The starting design is a nanobody that sits against a strand and a neighbouring helix of its target, a TPM domain-containing protein from Hymenobacter lapidarius. All structures and outcomes described here are predictions of a structural model, plausible but untested by experiment.

The target sequence is: MMGLARRSGGDPLQHDPRILATLMQSLEASLQDVKRVLVYVCDQSDGKQEYRHKLFGLWFQRHNAGRFVRHVVAAANGLYASVIYSKNNPFTSELEDSLPELTNKINQ

The starting nanobody sequence is: QVQLQESGGGLVQPGGSLRLSCAASGTSYPLKGEGWYRQAPGKERELVASIRNDVIRIYAESVEGRFTISRDNVKNTLYLQMNSLKPEDTAMYYCRDKENKSWGQGTQVTVSS

Predicted complex (target, then binder):
């Protein structure tokens, strides 16, 4: 069974390297269970979710070092999210097939 | 039974564009969830993009901002618009219908100078 965890991007990620380093440690801790799937949702309360999404993507590419797989989610209501899991997750094929349904539930 | 026919692959230079199509037949209903996968030589097949009900679009990180998935529900056809193509995009591209667990035959995309 896949474990799903949601994390909101409401944290004030203002490009402070100390905050970003803490975020990577948090991601690593959450994904120590290789069966877990994390959904990181960009805060959209101020309308800047697309900007946050792009910054998160650049940060992720810089710090991932090939450990995690990231899929990008965009929805018609302006939701931006990332689905992140270990490259060693044994349920990758099932996950890829179920991503739209999983993210649809979160978009509610 | 659902049959999927892919088309639109080919040889293109880096920076070029291609539009892949996947026509679905053998069903009277629009497909709910469809996706594009790819497999390069020596690599496992990977999800490129998927779509649900024209509301949710999902992309591999490596293609975000360059590829766009869409569907024409009248024609029951899935599309993948591929822009700013790179040699790393070279692969066999497959259409998948998750509900019927169907795959297309594949269409080759080759990005080369």
């Amino acid at each position: 069974m896949m474990g799903l965890a949601r994390r909101s991007g409401g944290d004030p990620l203002q490009h402070d390297p100390r905050i970003l380093a803490t975020l990577m440690q948090s991601l690593e801790a959450s994904l120590q269970d290789v069966k877990r799937v994390l959904v990181y949702v960009c805060d959209q309360s101020d309308g800047k979710q697309e900007y946050r999404h792009k910054l998160f993507g650049l940060w992720f590419q810089r710090h991932n070092a090939g450990r995690f797989v990231r899929h990008v989610v965009a929805a018609a209501n302006g939701l931006y999210a990332s689905v992140i899991y270990s490259k060693n997750n044994p349920f990758t094929s099932e996950l890829e097939d179920s991503l739209p349904e999983l993210t649809n539930k979160i978009n509610q | 039974q659902v049959q999927l026919q892919e088309s639109g692959g080919g040889l293109v230079q880096p920076g070029g564009s291609l539009r892949l199509s996947c026509a679905a037949s053998g069903t009277s209903y629009p497909l709910k969830g469809e996706g594009w996968y790819r497999q390069a030589p020596g690599k496992e097949r990977e999800l490129v993009a998927s779509i649900r009900n024209d509301v949710i679009r999902i992309y591999a990180e490596s293609v975000e901002g360059r590829f766009t998935i869409s569907r024409d529900n009248v024609k029951n056809t899935l599309y993948l618009q591929m822009n700013s193509l790179k040699p790393e995009d070279t692969a066999m591209y497959y259409c998948r219908d998750k509900e019927n667990k169907s795959w297309g035959q594949g269409t080759q995309v080759t990005v080369s100078s």

Residues are numbered sequentially along each chain, without an antibody numbering scheme. The binder's CDR2 runs beside the target strand, with Val55, Arg57 and Tyr59 forming main-chain hydrogen bonds to target Ala76, Ala74 and Val72, respectively. Framework residue Glu61 continues this pairing with target Arg70 and also forms a salt bridge to it. Binder Ile58 lies between the strand and the helix, against target Val73, Leu99 and Pro100. Along the helix, binder Arg52, Arg96 and Lys98 meet the acidic target residues Asp97 and Glu101. This design is the initial baseline, and a variant replaces the baseline only by outperforming it.

The first variant, R57T in CDR2, is far inferior by the score. Threonine keeps the main-chain hydrogen bond that arginine makes with target Ala74, while elsewhere binder Glu64 loses a hydrogen bond to target His53. That loss may contribute, but the contacts at position 57 itself do not explain so large an effect.

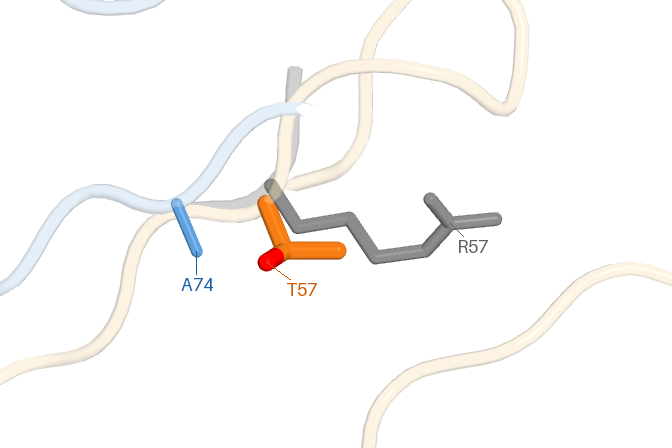
R57T beside target Ala74, with the old side chain in gray, the new one in orange and the target in blue. Throughout, dashed lines are the polar contacts of just the one model drawn; a bond that most other predictions lack is treated as absent in the text.

G33I/R57T/K98I is predicted to improve binding over the starting design. In CDR3, Lys98 rests on target Asp97 and forms a salt bridge with Glu101; isoleucine gives up the bridge and lies against Asp97 and Pro100. Position 33 in CDR1 has no persistent target contact before or after, and Thr57 keeps its main-chain bond, with the bond from binder Glu64 to target His53 again absent. Since R57T alone is unfavorable, the gain presumably involves one or both isoleucines, perhaps through nonpolar contact near the proline ring. All three mutations enter the baseline.

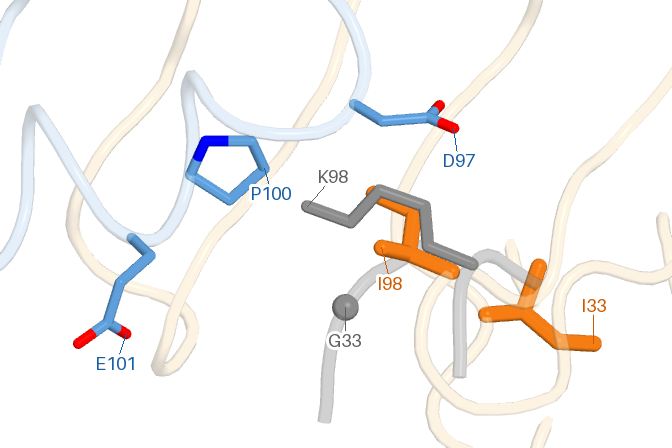
K98I and G33I with target Asp97, Pro100 and Glu101.

V55M/T57M/I58K is strongly disfavored by the calculation. In the baseline, binder Val55 and Thr57 pair with the target backbone, and Ile58 touches a largely nonpolar patch around target Val73 and Leu99. The variant cannot be placed reliably on the target. Burying a charged lysine in that patch is a plausible cause, although the methionines may share responsibility.

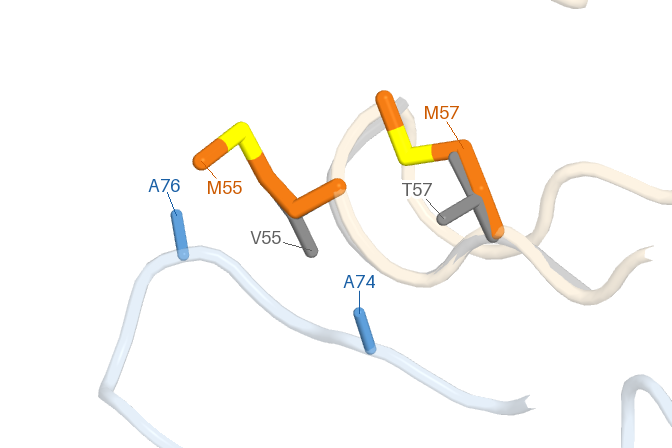
V55M and T57M laid onto the baseline pose, with target Ala74 and Ala76.

The single mutation V55T is superior by the score. Threonine retains the main-chain bond to target Ala76 and now also packs against that residue. Valine and threonine are similar in shape, so exchanging a methyl group for a hydroxyl may simply suit this position beside a target loop. The baseline becomes G33I/V55T/R57T/K98I, in whose model binder Ile33 touches target Pro100 and binder Ile98 rests on Asp97.

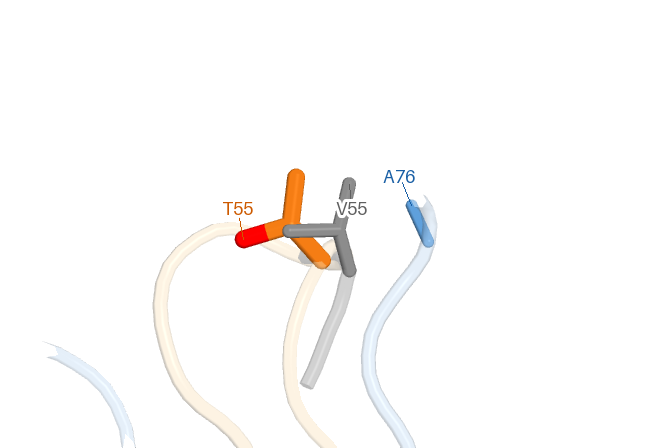
V55T beside target Ala76.

R96P, in CDR3, is predicted to impair binding. The arginine forms a salt bridge with target Asp97, whereas proline makes no lasting contact. Binder Ile33 also leaves target Pro100, and binder Arg52 loses its hydrogen bond to Asn104. New contacts from binder Ile56 and Ile58 to target Asn107 and Thr103 apparently do not compensate. The lost charge pair and proline's constraint on the backbone could both matter.

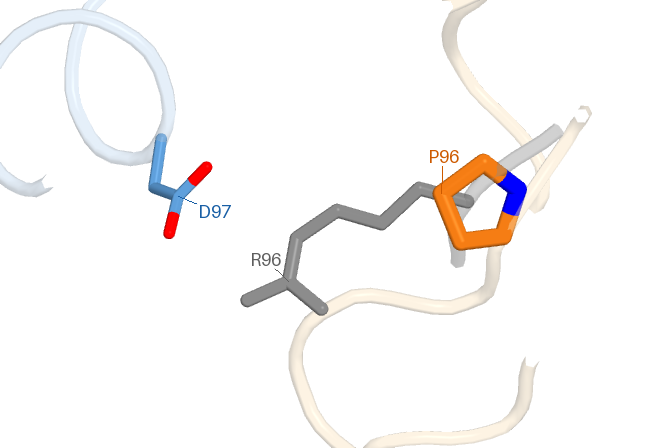
R96P with target Asp97.

By the score, I33V/I58F/R96S is greatly inferior to the baseline. No dependable binding arrangement emerges. The mutations shorten the side chain touching target Pro100, put an aromatic ring where Ile58 fits between strand and helix, and remove a salt-bridge partner of target Asp97. Crowding at binder position 58 is possible, but its effect cannot be separated from the others.

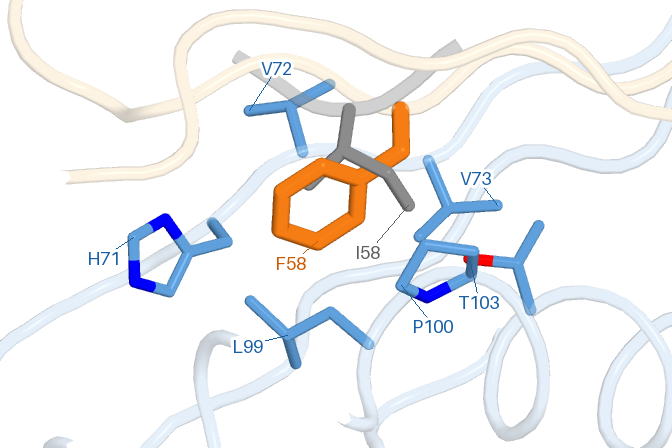
I58F among target His71, Val72, Val73, Leu99, Pro100 and Thr103.

The calculation heavily disfavors T57D/I58L/R96E. The nanobody's position becomes uncertain, so only the former contacts can guide interpretation. Glutamate replaces the arginine paired with target Asp97, aspartate adds another negative charge opposite target Ala74, and leucine reshapes the contact with Val73 and Leu99. Repulsion from the acidic target helix is a reasonable, if unproven, explanation.

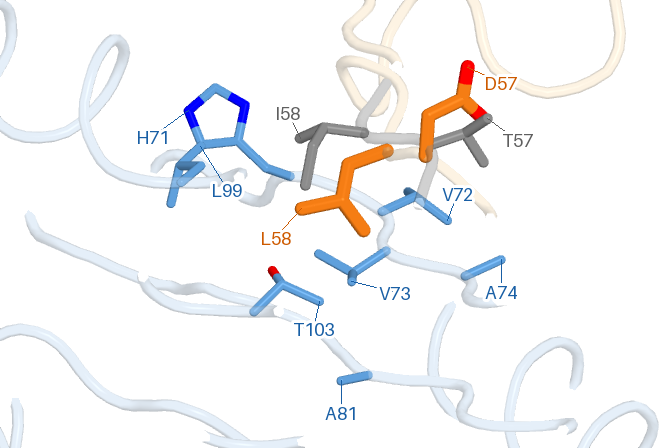
I58L and T57D laid onto the baseline pose, near target Val73, Ala74 and Leu99.

I56D/I58L/R96H is predicted to impair binding severely. Binder Ile56 normally lies against Thr103 and Asn104 of the target helix, but this variant yields no trustworthy complex. Aspartate would be costly to shield from water there, and histidine, mostly uncharged at neutral pH, is probably a poor replacement for the arginine facing target Asp97. The leucine's share is unknown.

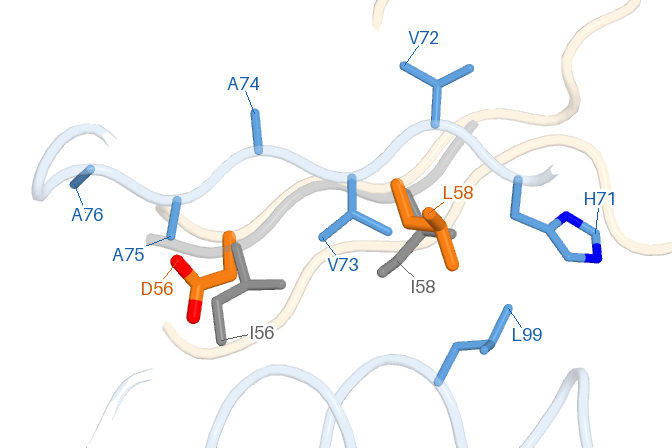
I58L and I56D laid onto the baseline pose, with target His71 through Ala76 and Leu99.

I98N on its own is far inferior by the score. Isoleucine packs against target Asp97, while asparagine only grazes Asp97 and Pro100. Although this part of the helix is acidic, the result suggests that binder position 98 gains more from close nonpolar packing than from a polar amide.

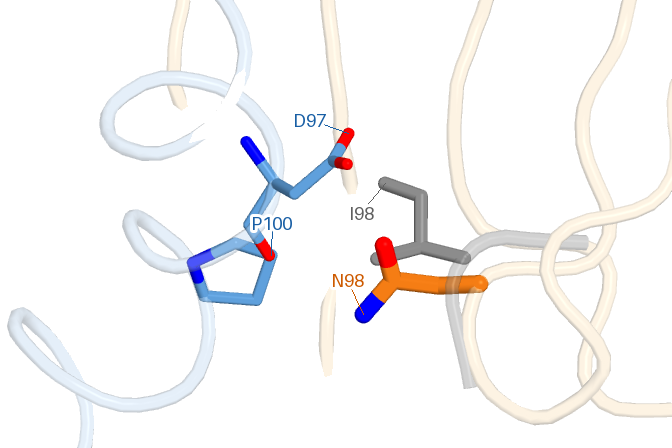
I98N with target Asp97 and Pro100.

I56T is strongly disfavored by the calculation. Threonine exchanges isoleucine's packing against target Thr103 and Asn104 for a hydrogen bond to Asn107, and the nanobody shifts. Binder Thr55 no longer packs against target Ala76, nor binder Glu61 against target Gln61. Ile56 therefore seems to help hold CDR2 in place, a role that the new hydrogen bond does not fill.

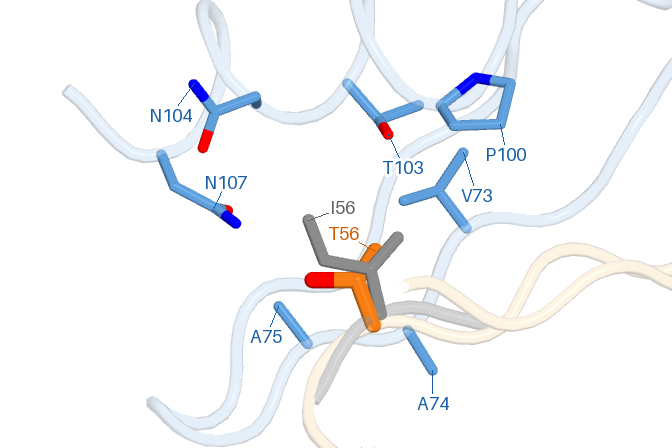
I56T with nearby target residues, including Thr103, Asn104 and Asn107.

T57I leaves predicted binding essentially unchanged. Both residues form the same main-chain hydrogen bond to target Ala74, and the isoleucine side chain adds no contact. The threonine hydroxyl thus appears dispensable, but with no gain from replacing it, Thr57 stays in the baseline.

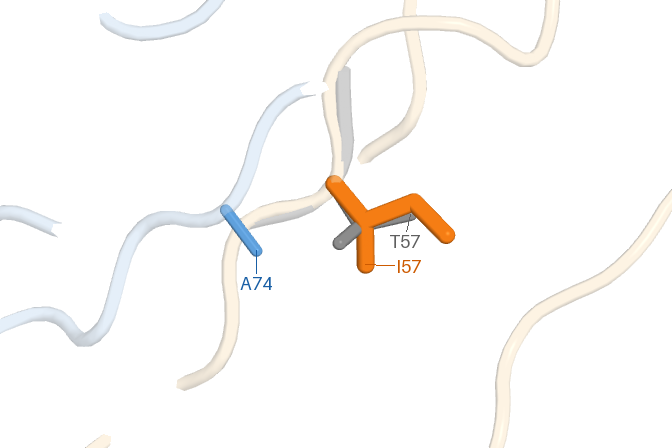
T57I beside target Ala74.

I56P is predicted to impair binding greatly. The model finds no convincing placement for this variant. Proline removes the branched side chain that rests on target Thr103 and Asn104, and its ring restricts the backbone between binder residues 55 and 57, both hydrogen-bonded to the target. It probably disturbs packing and strand pairing together.

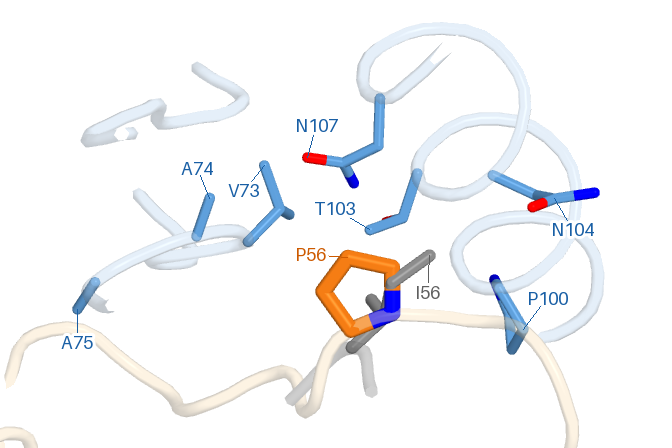
I56P with target residues including Ala74, Ala75, Thr103 and Asn104.

R52G/I58L/I98R is inferior by the score, by a wide margin. Binder Arg52 lies across target Pro100, Glu101 and Asn104, with a salt bridge to Glu101 and a hydrogen bond to Asn104; glycine keeps only a marginal contact with Asn104. Leu58 retains target Val73 and Leu99 but trades Pro100 for His71 and Thr103, and Arg98 bridges to Glu101 instead of resting on Asp97. Elsewhere, binder Leu47 gains target Leu99, while binder Tyr37 loses its bond to Asp97 and Thr55 its packing against Ala76. A replacement salt bridge is apparently not enough to offset these combined changes.

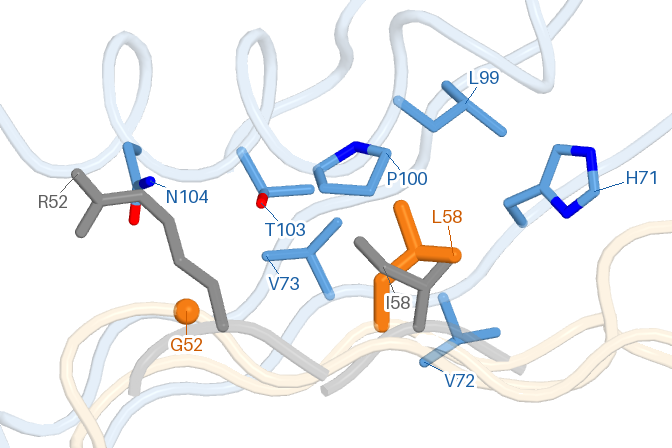
I58L and R52G with target residues including Val73, Leu99, Pro100 and Asn104.

The calculation strongly disfavors R52Y/I56Y/I98P. All three original side chains contact the target helix, and after their replacement the complex is poorly defined. Tyrosine cannot reproduce the salt bridge to target Glu101, a second tyrosine may be too bulky beside Thr103 and Asn104, and proline may distort CDR3. Any of these could contribute.

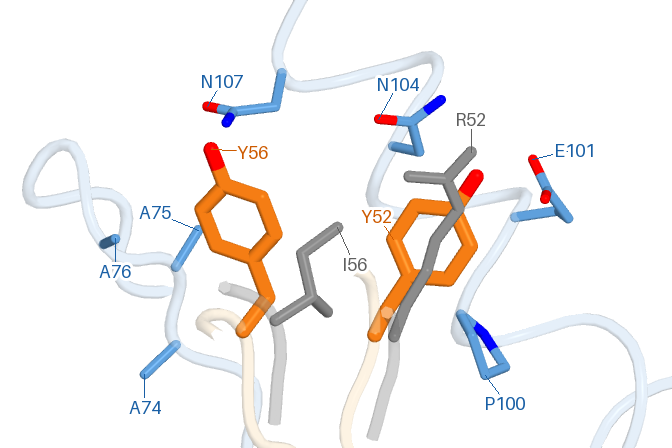
R52Y and I56Y laid onto the baseline pose, near target Pro100, Glu101, Asn104 and Asn107.

For I56L/I58E/Y59A, the prediction is a large impairment of binding. No reliable orientation is obtained. Glutamate would bring a charge against the nonpolar target residues Val73, Leu99 and Pro100, which seems the clearest chemical mismatch. However, the variant also reshapes the side chain facing target Thr103 and removes the ring of binder Tyr59, whose backbone pairs with target Val72.

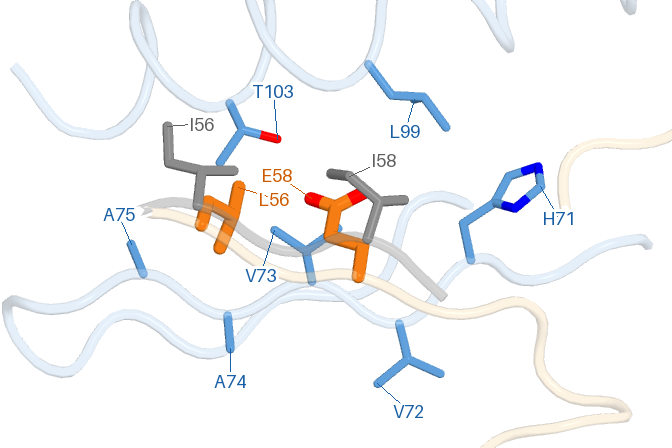
I58E and I56L laid onto the baseline pose, near target Val73, Leu99 and Thr103.

I58S is disfavored by the calculation. Where isoleucine fills the space against target Val73, Leu99 and Pro100, serine only brushes Val72, Val73 and Leu99. This variant isolates binder position 58 and supports the inference that nonpolar bulk is useful between the strand and the helix.

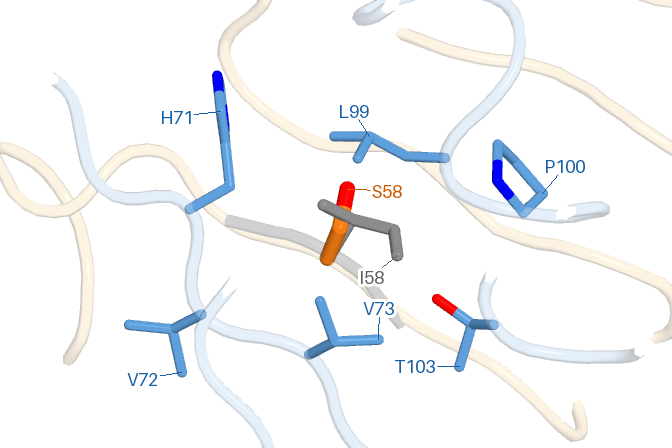
I58S with target residues including Val72, Val73, Leu99 and Pro100.

I33Y/T57N/I58L is far inferior by the score. The local contacts look adequate: Tyr33 keeps target Pro100 and adds packing and a hydrogen bond to the backbone of Asp97, Asn57 preserves the bond to Ala74, and Leu58 adds target His71 to isoleucine's contacts. Yet binder Leu47 loses its backbone hydrogen bond to target Glu96, and binder Arg52 loses both its contact with Pro100, which binder Ile56 now touches, and its bond to Asn104. The new interactions may come at the expense of more valuable ones.

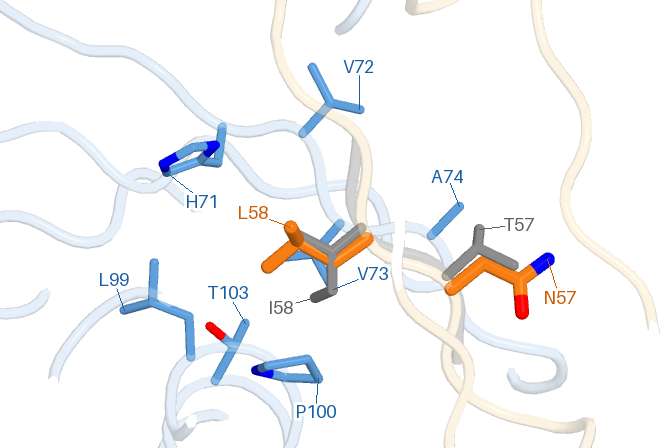
I58L and T57N with target residues including His71, Val73, Ala74 and Leu99.

T57L is about level with the baseline by the score and is not adopted. The main-chain bond to target Ala74 persists without any added contact. Threonine, isoleucine and leucine are thus roughly interchangeable here, consistent with their meeting the target through the backbone.

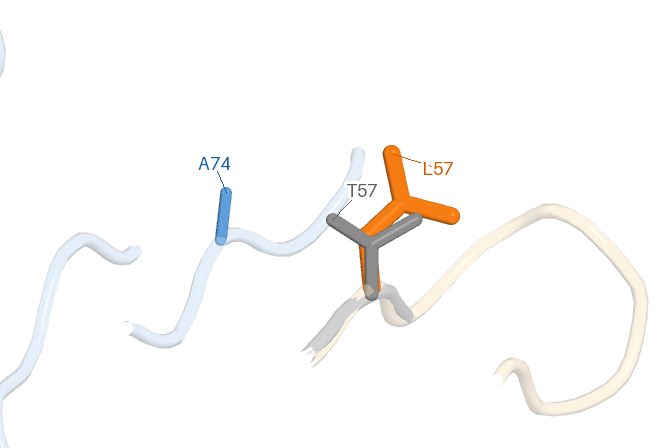
T57L beside target Ala74.

I98S is predicted to impair binding. Serine scarcely reaches target Asp97, against which isoleucine packs, and binder Thr55 loses its packing with target Ala76. As with asparagine, a polar residue seems unable to replace the nonpolar contact, although the contacts do not explain why serine costs less.

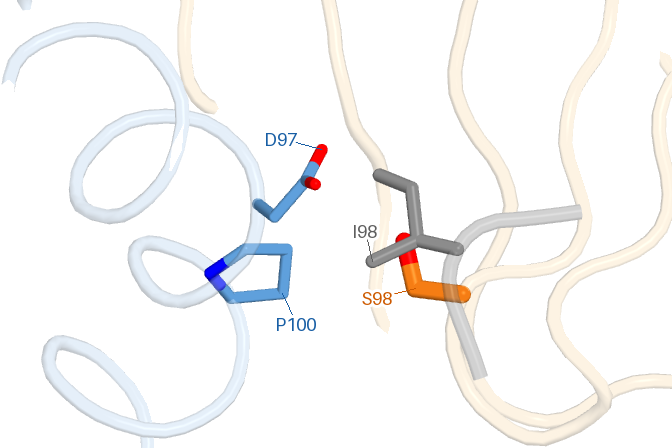
I98S with target Asp97 and Pro100.

The best design overall is G33I/V55T/R57T/K98I. It is far superior to the starting design by the score, and its interface is predicted with confidence.

Its sequence is: QVQLQESGGGLVQPGGSLRLSCAASGTSYPLKIEGWYRQAPGKERELVASIRNDTITIYAESVEGRFTISRDNVKNTLYLQMNSLKPEDTAMYYCRDIENKSWGQGTQVTVSS

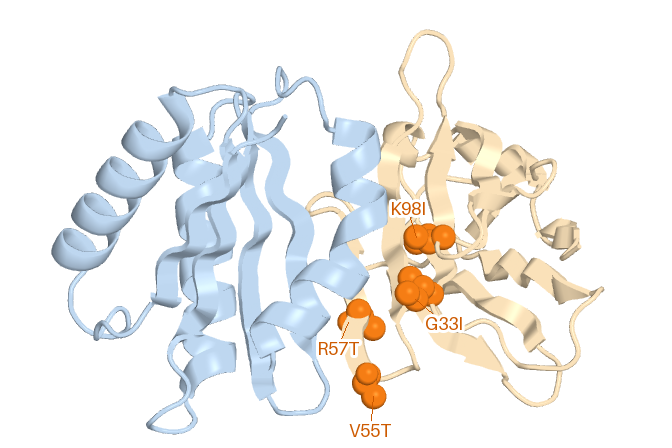
The whole final complex, with the target in pale blue, the binder in pale orange and the side chains that differ from the start as orange spheres.

Against this target, the predictions favor a binder that pairs with the strand while covering the adjacent helix. Binder positions 55, 57, 59 and 61 supply the backbone pairing, with threonine preferred to valine at 55 and Glu61 adding a salt bridge to target Arg70. Position 57 accepts threonine, isoleucine or leucine about equally, though arginine is much better than threonine in the starting design. Isoleucine is favored at 56, against target Thr103 and Asn104; at 58, against Val73, Leu99 and Pro100; and at 98, against Asp97. Binder Ile33 also touches Pro100, but its separate value is untested. Around these contacts, binder Arg52 and Arg96 pair with target Glu101 and Asp97, supported by framework residues Tyr37 and Leu47.

The predictions disfavor small polar side chains at binder positions 56, 58 and 98, and proline at 56 or 96. Every combination that replaces Ile58, even with leucine, or removes Arg52 or Arg96 also fares poorly, although individual effects within those combinations remain unresolved. Added hydrogen bonds or salt bridges bring no net predicted benefit in variants that also lose established packing on the helix.